# Designing a minibinder for a YlxR domain-containing protein

The target is a YlxR domain-containing protein from Zetaproteobacteria, or possibly one domain of it.

Target sequence: MLRLVVDDEGQIWPDFSAKLPGRGVYLCMSPTCLQGLSDKRLGVLNRDFSPQLPQWLVLQQRLSDMLGLRINQLMTGMRRRAAIGRDAVMHRMWKKEKLLVLFAADAGDALVRQVQDAVEKRDESMQRSPVLVSTLDADQLGLAMAREKVSVVAFSWANPVAKFQQLCVWQQVLENLSASTKQKESKVTNGE

Starting binder: MSEAQRKFQKFLEIFAKFQDTGDEKLKKKLLRMFKILKEMLKNDPETREQLFVHYYTTLQHEN

In silico complex, binder last:
């Protein structure tokens, strides 16, 4: 559930920390819930707010922009506790702790296979460690880690890491929704 | 590029430095710039949206 708040101009903003001032309502972030949203449905969710509501397309873009920015902020804050690069990640797996493993978008297949195999072997005897693929390429992920290029990083599990994973899941749901819309538009254009 | 657009680009540069450092002086500067830019961008809703995105994502916590 995502908290939404209304500002003094009547605009609705996502509140990822649930700490922004004002009246809040909650939005279900599941794929089914988001696929069913519309301008009319937002009006029902916000009956206690101003009658001036953003269009769903505007809120969708706003949410996408804020997710990207918040994910980057969390990643920067987690940097000091990261195992950065293949060798560091493989070494960190010897510790008895839950990890989040994150690959750059352009990580090579051999690297991904090697690290995933190590995670799977480890998970047979430990709690499952999630594996994600970032929207950032190796240069961008490197910048976030204060390095030149980074193809893989691991974070020891903690509350900021759990929040990071949650936001990445929501980001993926929104990206899948946008891709479905683009695919539908392309089919209509090509079907002349 | 308008004066408002140029000032918003400066805001983004300082914002990036704040994200990297956590420097509270930069946060205070960004909050002052936000107040000015909120008014300067009244007729540029697309840019104003991005200003508020940065504000509500990062800066609104603890004035």
């Amino acid at each position: 559930m995502l908290r939404l708040v209304v500002d003094d101009e009547g605009q609705i903003w996502p509140d990822f920390s649930a700490k922004l001032p004002g009246r809040g309502v909650y939005l279900c972030m599941s794929p089914t819930c988001l696929q069913g949203l519309s301008d009319k449905r937002l009006g029902v969710l916000n009956r206690d707010f101003s009658p001036q509501l953003p269009q769903w397309l505007v809120l969708q873009q706003r949410l996408s922009d804020m997710l990207g920015l918040r994910i980057n902020q969390l990643m920067t804050g987690m940097r000091r506790r990261a195992a950065i690069g293949r060798d560091a990640v493989m070494h960190r797996m010897w510790k008895k702790e839950k990890l989040l493993v994150l690959f750059a978008a352009d990580a090579g297949d051999a690297l991904v296979r090697q690290v995933q195999d190590a995670v799977e072997k480890r998970d047979e005897s430990m709690q499952r460690s999630p594996v994600l693929v970032s929207t950032l390429d190796a240069d961008q992920l490197g910048l976030a880690m204060a390095r030149e290029k980074v193809s893989v990083v691991a974070f020891s599990w903690a509350n900021p890491v759990a929040k990071f994973q949650q936001l990445c899941v929501w980001q993926q749901v929104l990206e899948n929704l946008s891709a479905s819309t683009k695919q539908k538009e392309s089919k209509v254009t090509n079907g002349e | 590029m308008s004066e408002a657009q140029r000032k918003f680009q400066k805001f983004l540069e300082i914002f990036a430095k704040f994200q990297d450092t956590g420097d509270e002086k930069l946060k205070k500067k960004l909050l002052r710039m936000f107040k000015i830019l909120k008014e300067m961008l009244k007729n540029d809703p697309e840019t104003r949206e991005q200003l508020f995105v940065h504000y509500y994502t990062t800066l609104q916590h603890e004035n």

All structures here are computer models, and all effects on binding are predicted from them rather than measured.

## Helix 3 and the target's W13 and E9

Problem: What does Y56->E, in the binder's helix 3, do to the starting design?

Solution: Predicted affinity is far lower, and the design is dropped. Y56 packs against the target's W13 and L20, whereas the mutant cannot be placed with confidence. A charged carboxylate is probably a poor substitute for an aromatic ring on this hydrophobic patch.

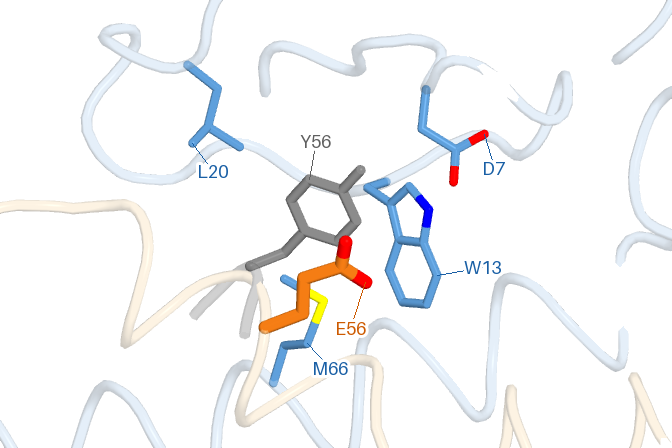
Y56->E on the earlier design's pose near target W13 and L20, with the old side chain gray, the new one orange and target residues blue. The close-ups each come from a single predicted structure, whose polar contacts are dashed; some don't hold up in repeat predictions, and the text doesn't count them.

Problem: How does R48->D + F52->D + T57->Y + Q60->M, all in helix 3, fare?

Solution: The modelled interface deteriorates sharply, leaving no reliable pose. In the starting design, which remains the current lead, R48 forms a salt bridge with target E9, F52 rests on target W13, T57 on target L69 and R70, and Q60 on target L20. The aspartates plausibly suit neither an acidic nor an aromatic partner, but no mutation can be singled out.

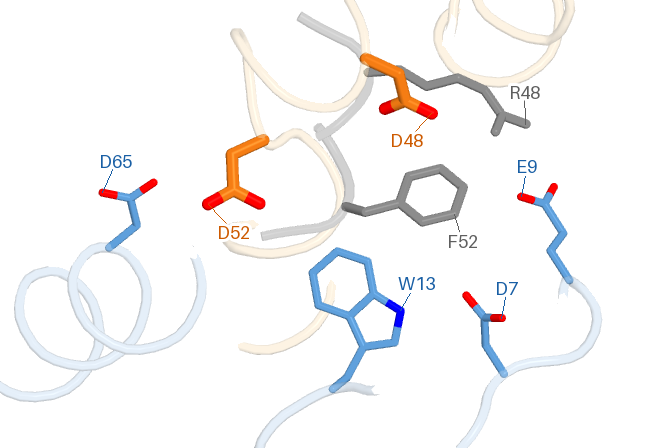
F52->D and R48->D on the earlier design's pose, near target W13 and E9.

Problem: What happens with R48->N alone?

Solution: It is predicted to destabilize the complex and is not kept. The salt bridge to target E9 disappears, and N48 finds no lasting partner. New contacts from binder Q19 and D20 to target Q73 and R79 do not compensate, suggesting that position 48 benefits from a long, positive side chain.

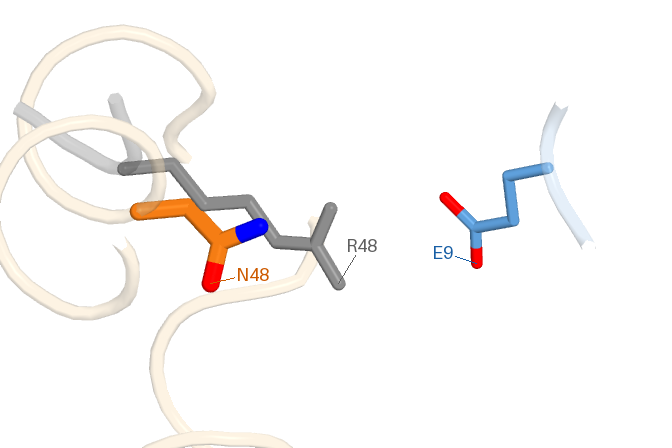
R48->N beside target E9.

## Helix 3, its trailing loop and the target's helical face

Problem: What is the effect of H61->Y, in the loop after helix 3?

Solution: Predicted affinity is higher, and this design becomes the current lead. H61 lies against target S17, while Y61 packs on target Q73. Binder Q19 also hydrogen-bonds to Q73 and binder L59 meets target L20, although binder T57 leaves target R70. The larger ring may help seat the binder against the target's helix.

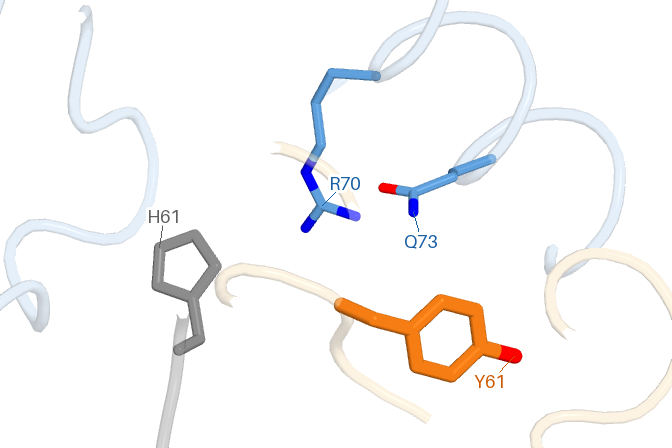
H61->Y near target R70 and Q73, with the old binder laid onto the new pose.

Problem: How does the current lead respond to V53->K, in helix 3?

Solution: The modelled interface improves, so K53 is carried forward along with Y61. In the preceding design, valine packs only on target M66. Lysine lies along target R62, D65 and M66 and forms a salt bridge with D65, so its long hydrocarbon stem and charged tip both appear useful. Binder Q50 gives up its hydrogen bond to D65, while binder D20 pairs with target R79 and the backbone of binder Q60 bonds to target R70.

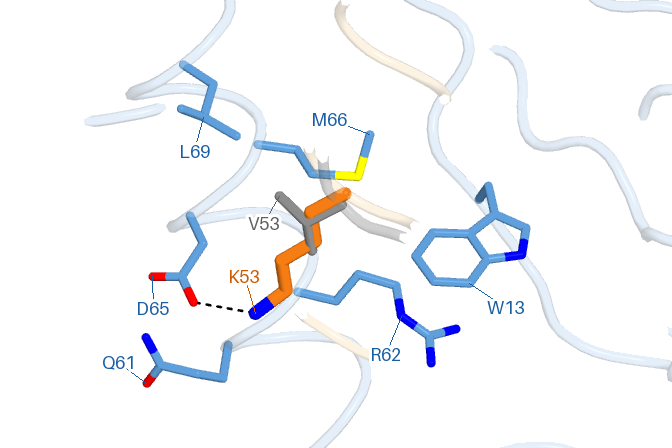
V53->K among target R62, D65 and M66.

Problem: What follows from Q60->A, at the end of helix 3?

Solution: Predicted affinity is much lower, and Q60 stays. Glutamine hydrogen-bonds to the backbone of target P14, F16 and S17 and packs against target D15, S17 and L20. Alanine merely grazes target L20 and P21, and binder Q19 and D20 lose their hold on target Q73 and R79. Although binder T57 and Y61 find new contacts, a methyl group seems too small for this site.

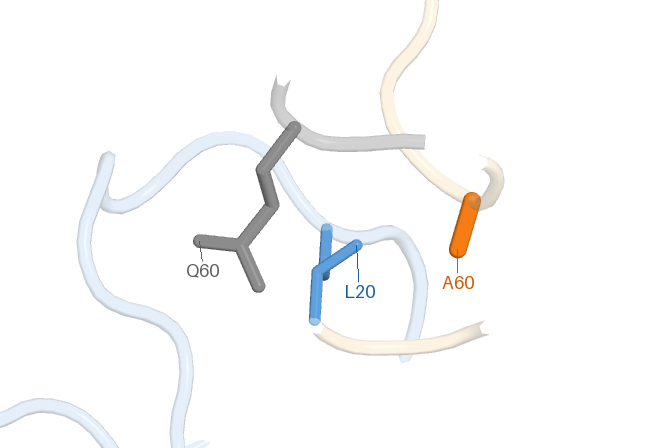
Q60->A near target L20, with the old binder laid onto the new pose.

Problem: Does E62->D, in the binder's trailing loop, make a difference?

Solution: Predicted affinity is about the same, and the current lead stands. E62 forms a salt bridge with target K19, and the shorter D62 forms one with target R70 instead. The exchange of basic partners may explain the even result.

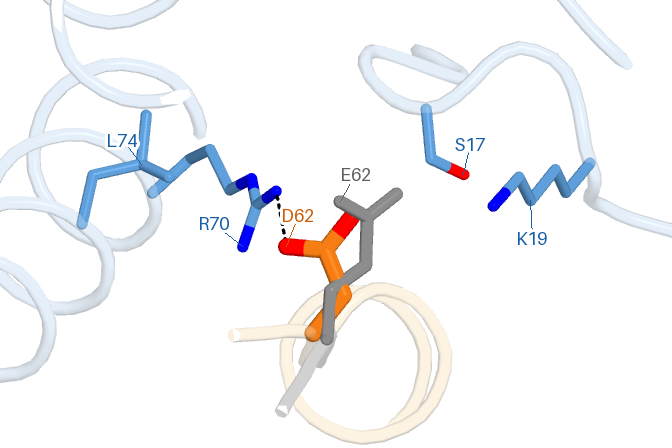
E62->D near target K19 and R70.

## Helices 1 and 2 alongside helix 3

Problem: What does the charge reversal K10->E do in helix 1?

Solution: The modelled interface is essentially unchanged, and the mutation is not adopted. Neither side chain has a steady contact with the target, which probably explains why the charge matters so little.

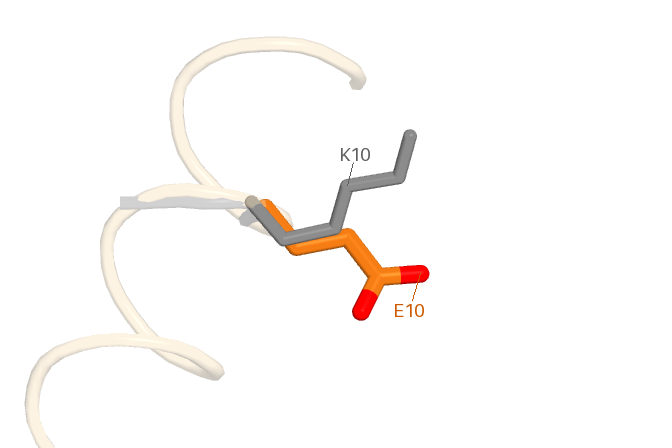
K10->E, with no target residue close enough to be drawn.

Problem: How does F15->I + K53->N + H54->V + L59->I, spanning helices 1 and 3, compare?

Solution: It is predicted to destabilize the complex severely and is set aside, with its pose uncertain. In the current lead, F15 brushes target L69, H54 packs on it, L59 meets target L20 and K53 pairs with target D65. Asparagine lacks the charge for that pairing, and beta-branched isoleucine and valine tend to disfavor helices, but the causes cannot be separated.

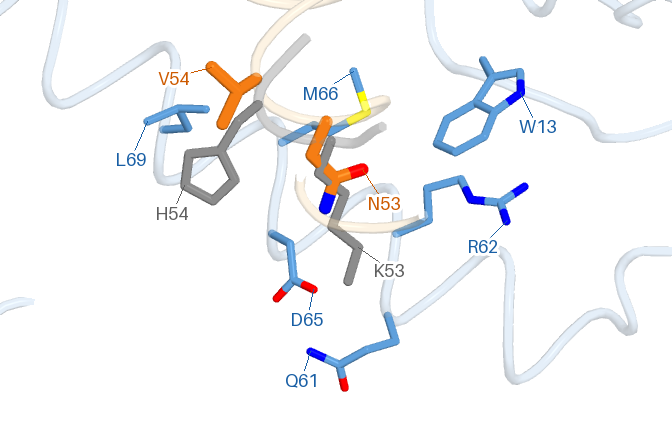
K53->N and H54->V near target D65, M66 and L69.

Problem: What comes of D20->G + K38->S + R48->P + F52->Y, which spans all three helices?

Solution: Predicted affinity is far lower, no trustworthy pose emerges, and the current lead is retained. The mutations remove the charges that link D20 to target R79, and K38 and R48 to target E9, and they alter the ring resting on target W13. Glycine and proline may also weaken their helices. This says little about Y52 by itself.

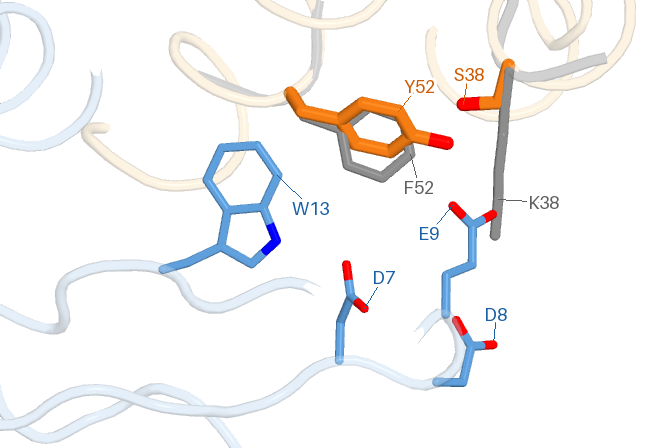
F52->Y and K38->S on the earlier design's pose, near target D8, E9 and W13.

Problem: What about F15->Y + Q19->N in helix 1, together with F52->L + H54->F in helix 3?

Solution: The modelled interface deteriorates, so none is kept. Y15 trades a faint contact with target L69 for a hydrogen bond to target Q73. N19 still packs on Q73 but lacks glutamine's hydrogen bond, and the backbone of binder T57 loses its bond to Q73 too. L52 and F54 stay on target W13 and L69, respectively. Disturbed bonding around Q73 is one possible cause.

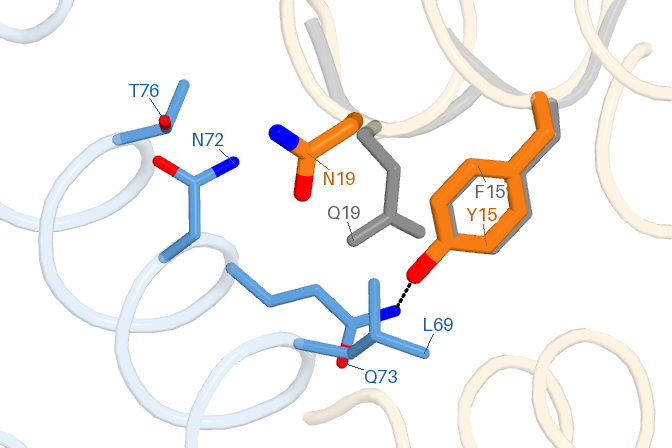
Q19->N and F15->Y near target L69 and Q73.

## The target's loop around F16 and S17

Problem: How does F15->W + D20->E + R48->K + Q60->N, in helices 1 and 3, perform?

Solution: Predicted affinity barely moves, and the current lead stays. W15 packs more fully on target L69, while E20 and K48 preserve the salt bridges to target R79 and E9. N60 contacts less of the target's loop than glutamine but still hydrogen-bonds to F16 and S17 there. Conserving each side chain's character seems to be tolerated, though gains and losses could be cancelling.

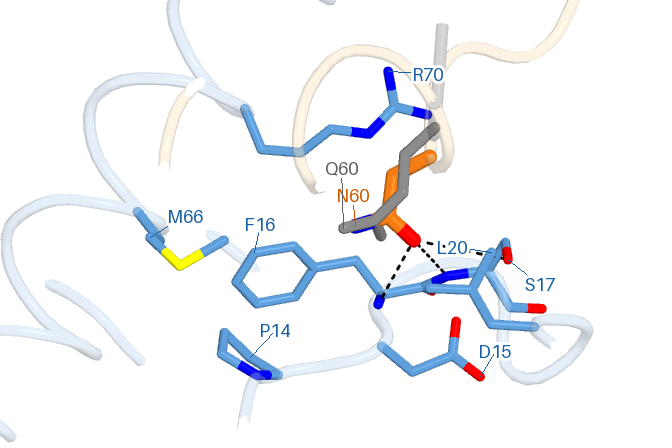
Q60->N beside target P14, F16, S17 and L20.

Problem: What happens with Q60->L alone?

Solution: The complex is predicted to be about as stable, and Q60 is retained. Leucine cannot make glutamine's side-chain hydrogen bonds, but it packs on target F16, S17, L20 and R70 and keeps the backbone bond to R70. Binder K38 loses its salt bridge to target E9. Taken with alanine and asparagine, this suggests that filling the site matters more than any particular hydrogen bond.

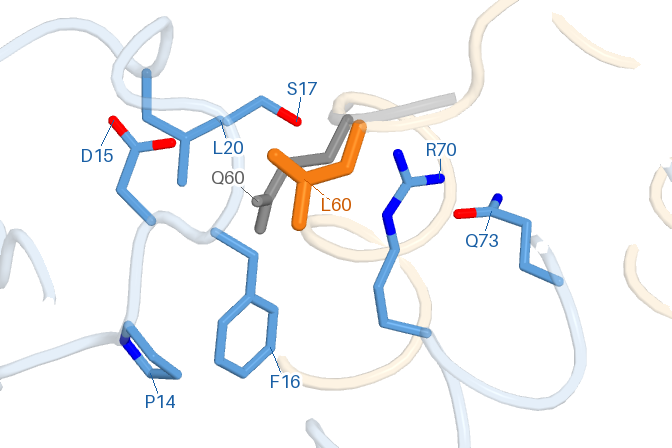
Q60->L among target F16, S17, L20 and R70.

## The polar edges of the interface

Problem: What is the effect of Q19->N + D20->E in helix 1, combined with N43->G in a loop and T58->V in helix 3?

Solution: The set is predicted to stabilize the complex, and all four mutations enter the current lead. N19 keeps the packing and hydrogen bond to target Q73. The longer E20 holds the salt bridge to target R79 and adds packing on target T76. V58 just reaches Q73, unlike threonine, position 43 stays free of steady contacts, and binder Q60 gains packing on target F16. N19 and E20 have each appeared in sets that brought no gain, so the credit belongs to the combination.

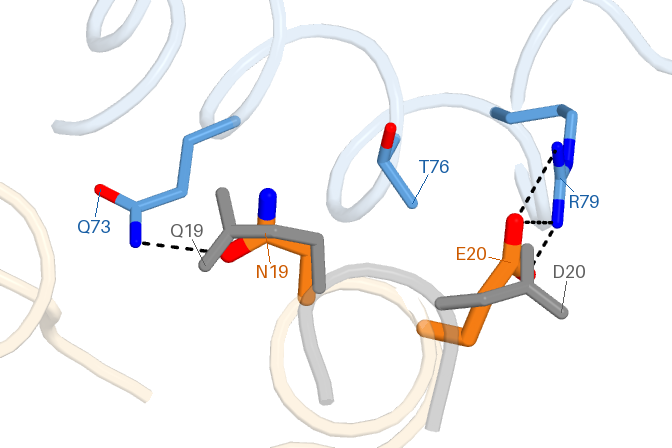
Q19->N and D20->E near target Q73, T76 and R79.

Problem: What does K38->D, in helix 2, do?

Solution: The modelled interface holds roughly steady, and K38 stays. Lysine forms salt bridges with target D8 and E9, while aspartate has no steady partner. Binder E49 gains packing on target R62, and the backbone of binder Y61 bonds to target K19. These gains may offset the loss, or the lysine's salt bridges may contribute little.

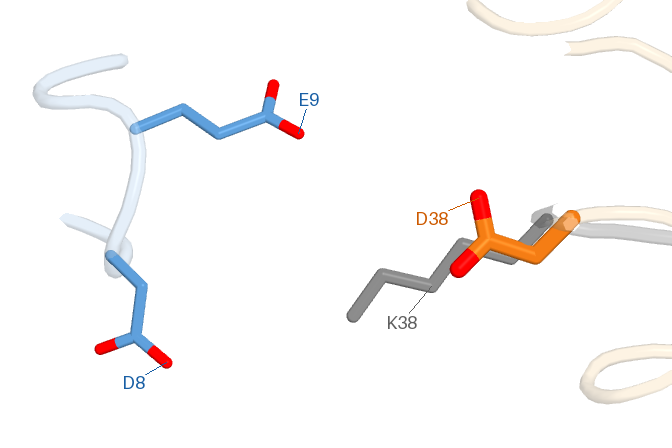
K38->D near target D8 and E9.

## The length of helix 3

Problem: How does E49->R + K53->T in helix 3, with Y61->A + E62->V in the loop beyond, fare?

Solution: Predicted affinity is much lower, and the design is discarded. R49 gives up glutamate's contacts with target W13 and R62 and pairs with target D65. T53 packs on target D65, M66 and L69 but cannot form lysine's salt bridge. A61 only skims target R70 and Q73, and V62 loses the salt bridge to target K19. Lost charge pairing and lost bulk may both contribute.

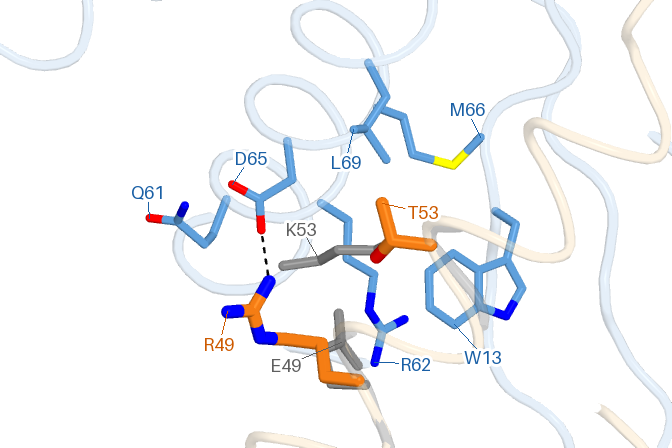
K53->T and E49->R near target R62, D65 and M66.

Problem: What results from N19->D + E49->L + T57->G + Y61->W, across helix 1, helix 3 and the trailing loop?

Solution: The modelled interface deteriorates greatly, and the current lead is unchanged. D19 and W61 still contact target Q73. L49 stays on target W13 but loses the salt bridge to target R62. G57 hardly reaches target L69 and lacks threonine's backbone bond to Q73. Binder H54 also leaves L69, although binder F15 packs on it more fully. Glycine may loosen helix 3, but its effect is not isolated.

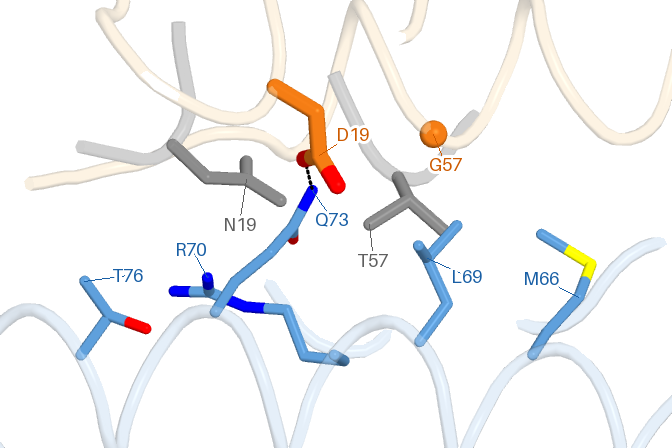
T57->G and N19->D near target L69 and Q73.

## What this target wants from a binder

The best design overall carries Q19->N + D20->E + N43->G + V53->K + T58->V + H61->Y. Its predicted affinity is far higher than the starting design's, and its interface is modelled with confidence.

Final binder: MSEAQRKFQKFLEIFAKFNETGDEKLKKKLLRMFKILKEMLKGDPETREQLFKHYYTVLQYEN

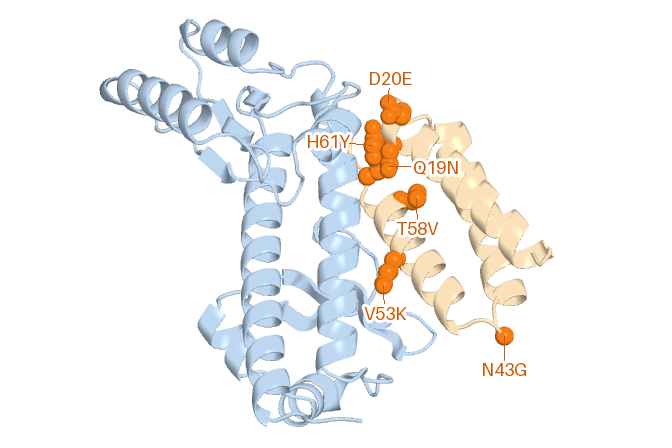
The whole final complex, with the target pale blue, the binder pale orange and side chains that differ from the start as orange spheres.

The predictions favor an interface carried by helix 3. Binder F52, Y56 and L59 cover the target's W13 and L20, while binder H54 and T57 rest on target L69. Single mutations support tyrosine over glutamate at binder position 56, tyrosine over histidine at 61, and lysine over valine at 53, opposite target D65. Position 60 appears to need enough bulk to fill the site beside the target's loop, whether polar or hydrophobic.

Around this core, the models favor a long, positive side chain at binder position 48, facing target E9. With less direct evidence, they favor acids at binder positions 20 and 49, facing target R79 and R62, and a hydrogen-bonding partner for target Q73 at 19. Binder positions 10 and 38 tolerate charge reversal, and 62 accepts either acid.

The predictions argue against an acid at 56, alanine at 60 and losing the charge at 48. Glycine and proline within the helices also warrant caution, though they appear only alongside other mutations.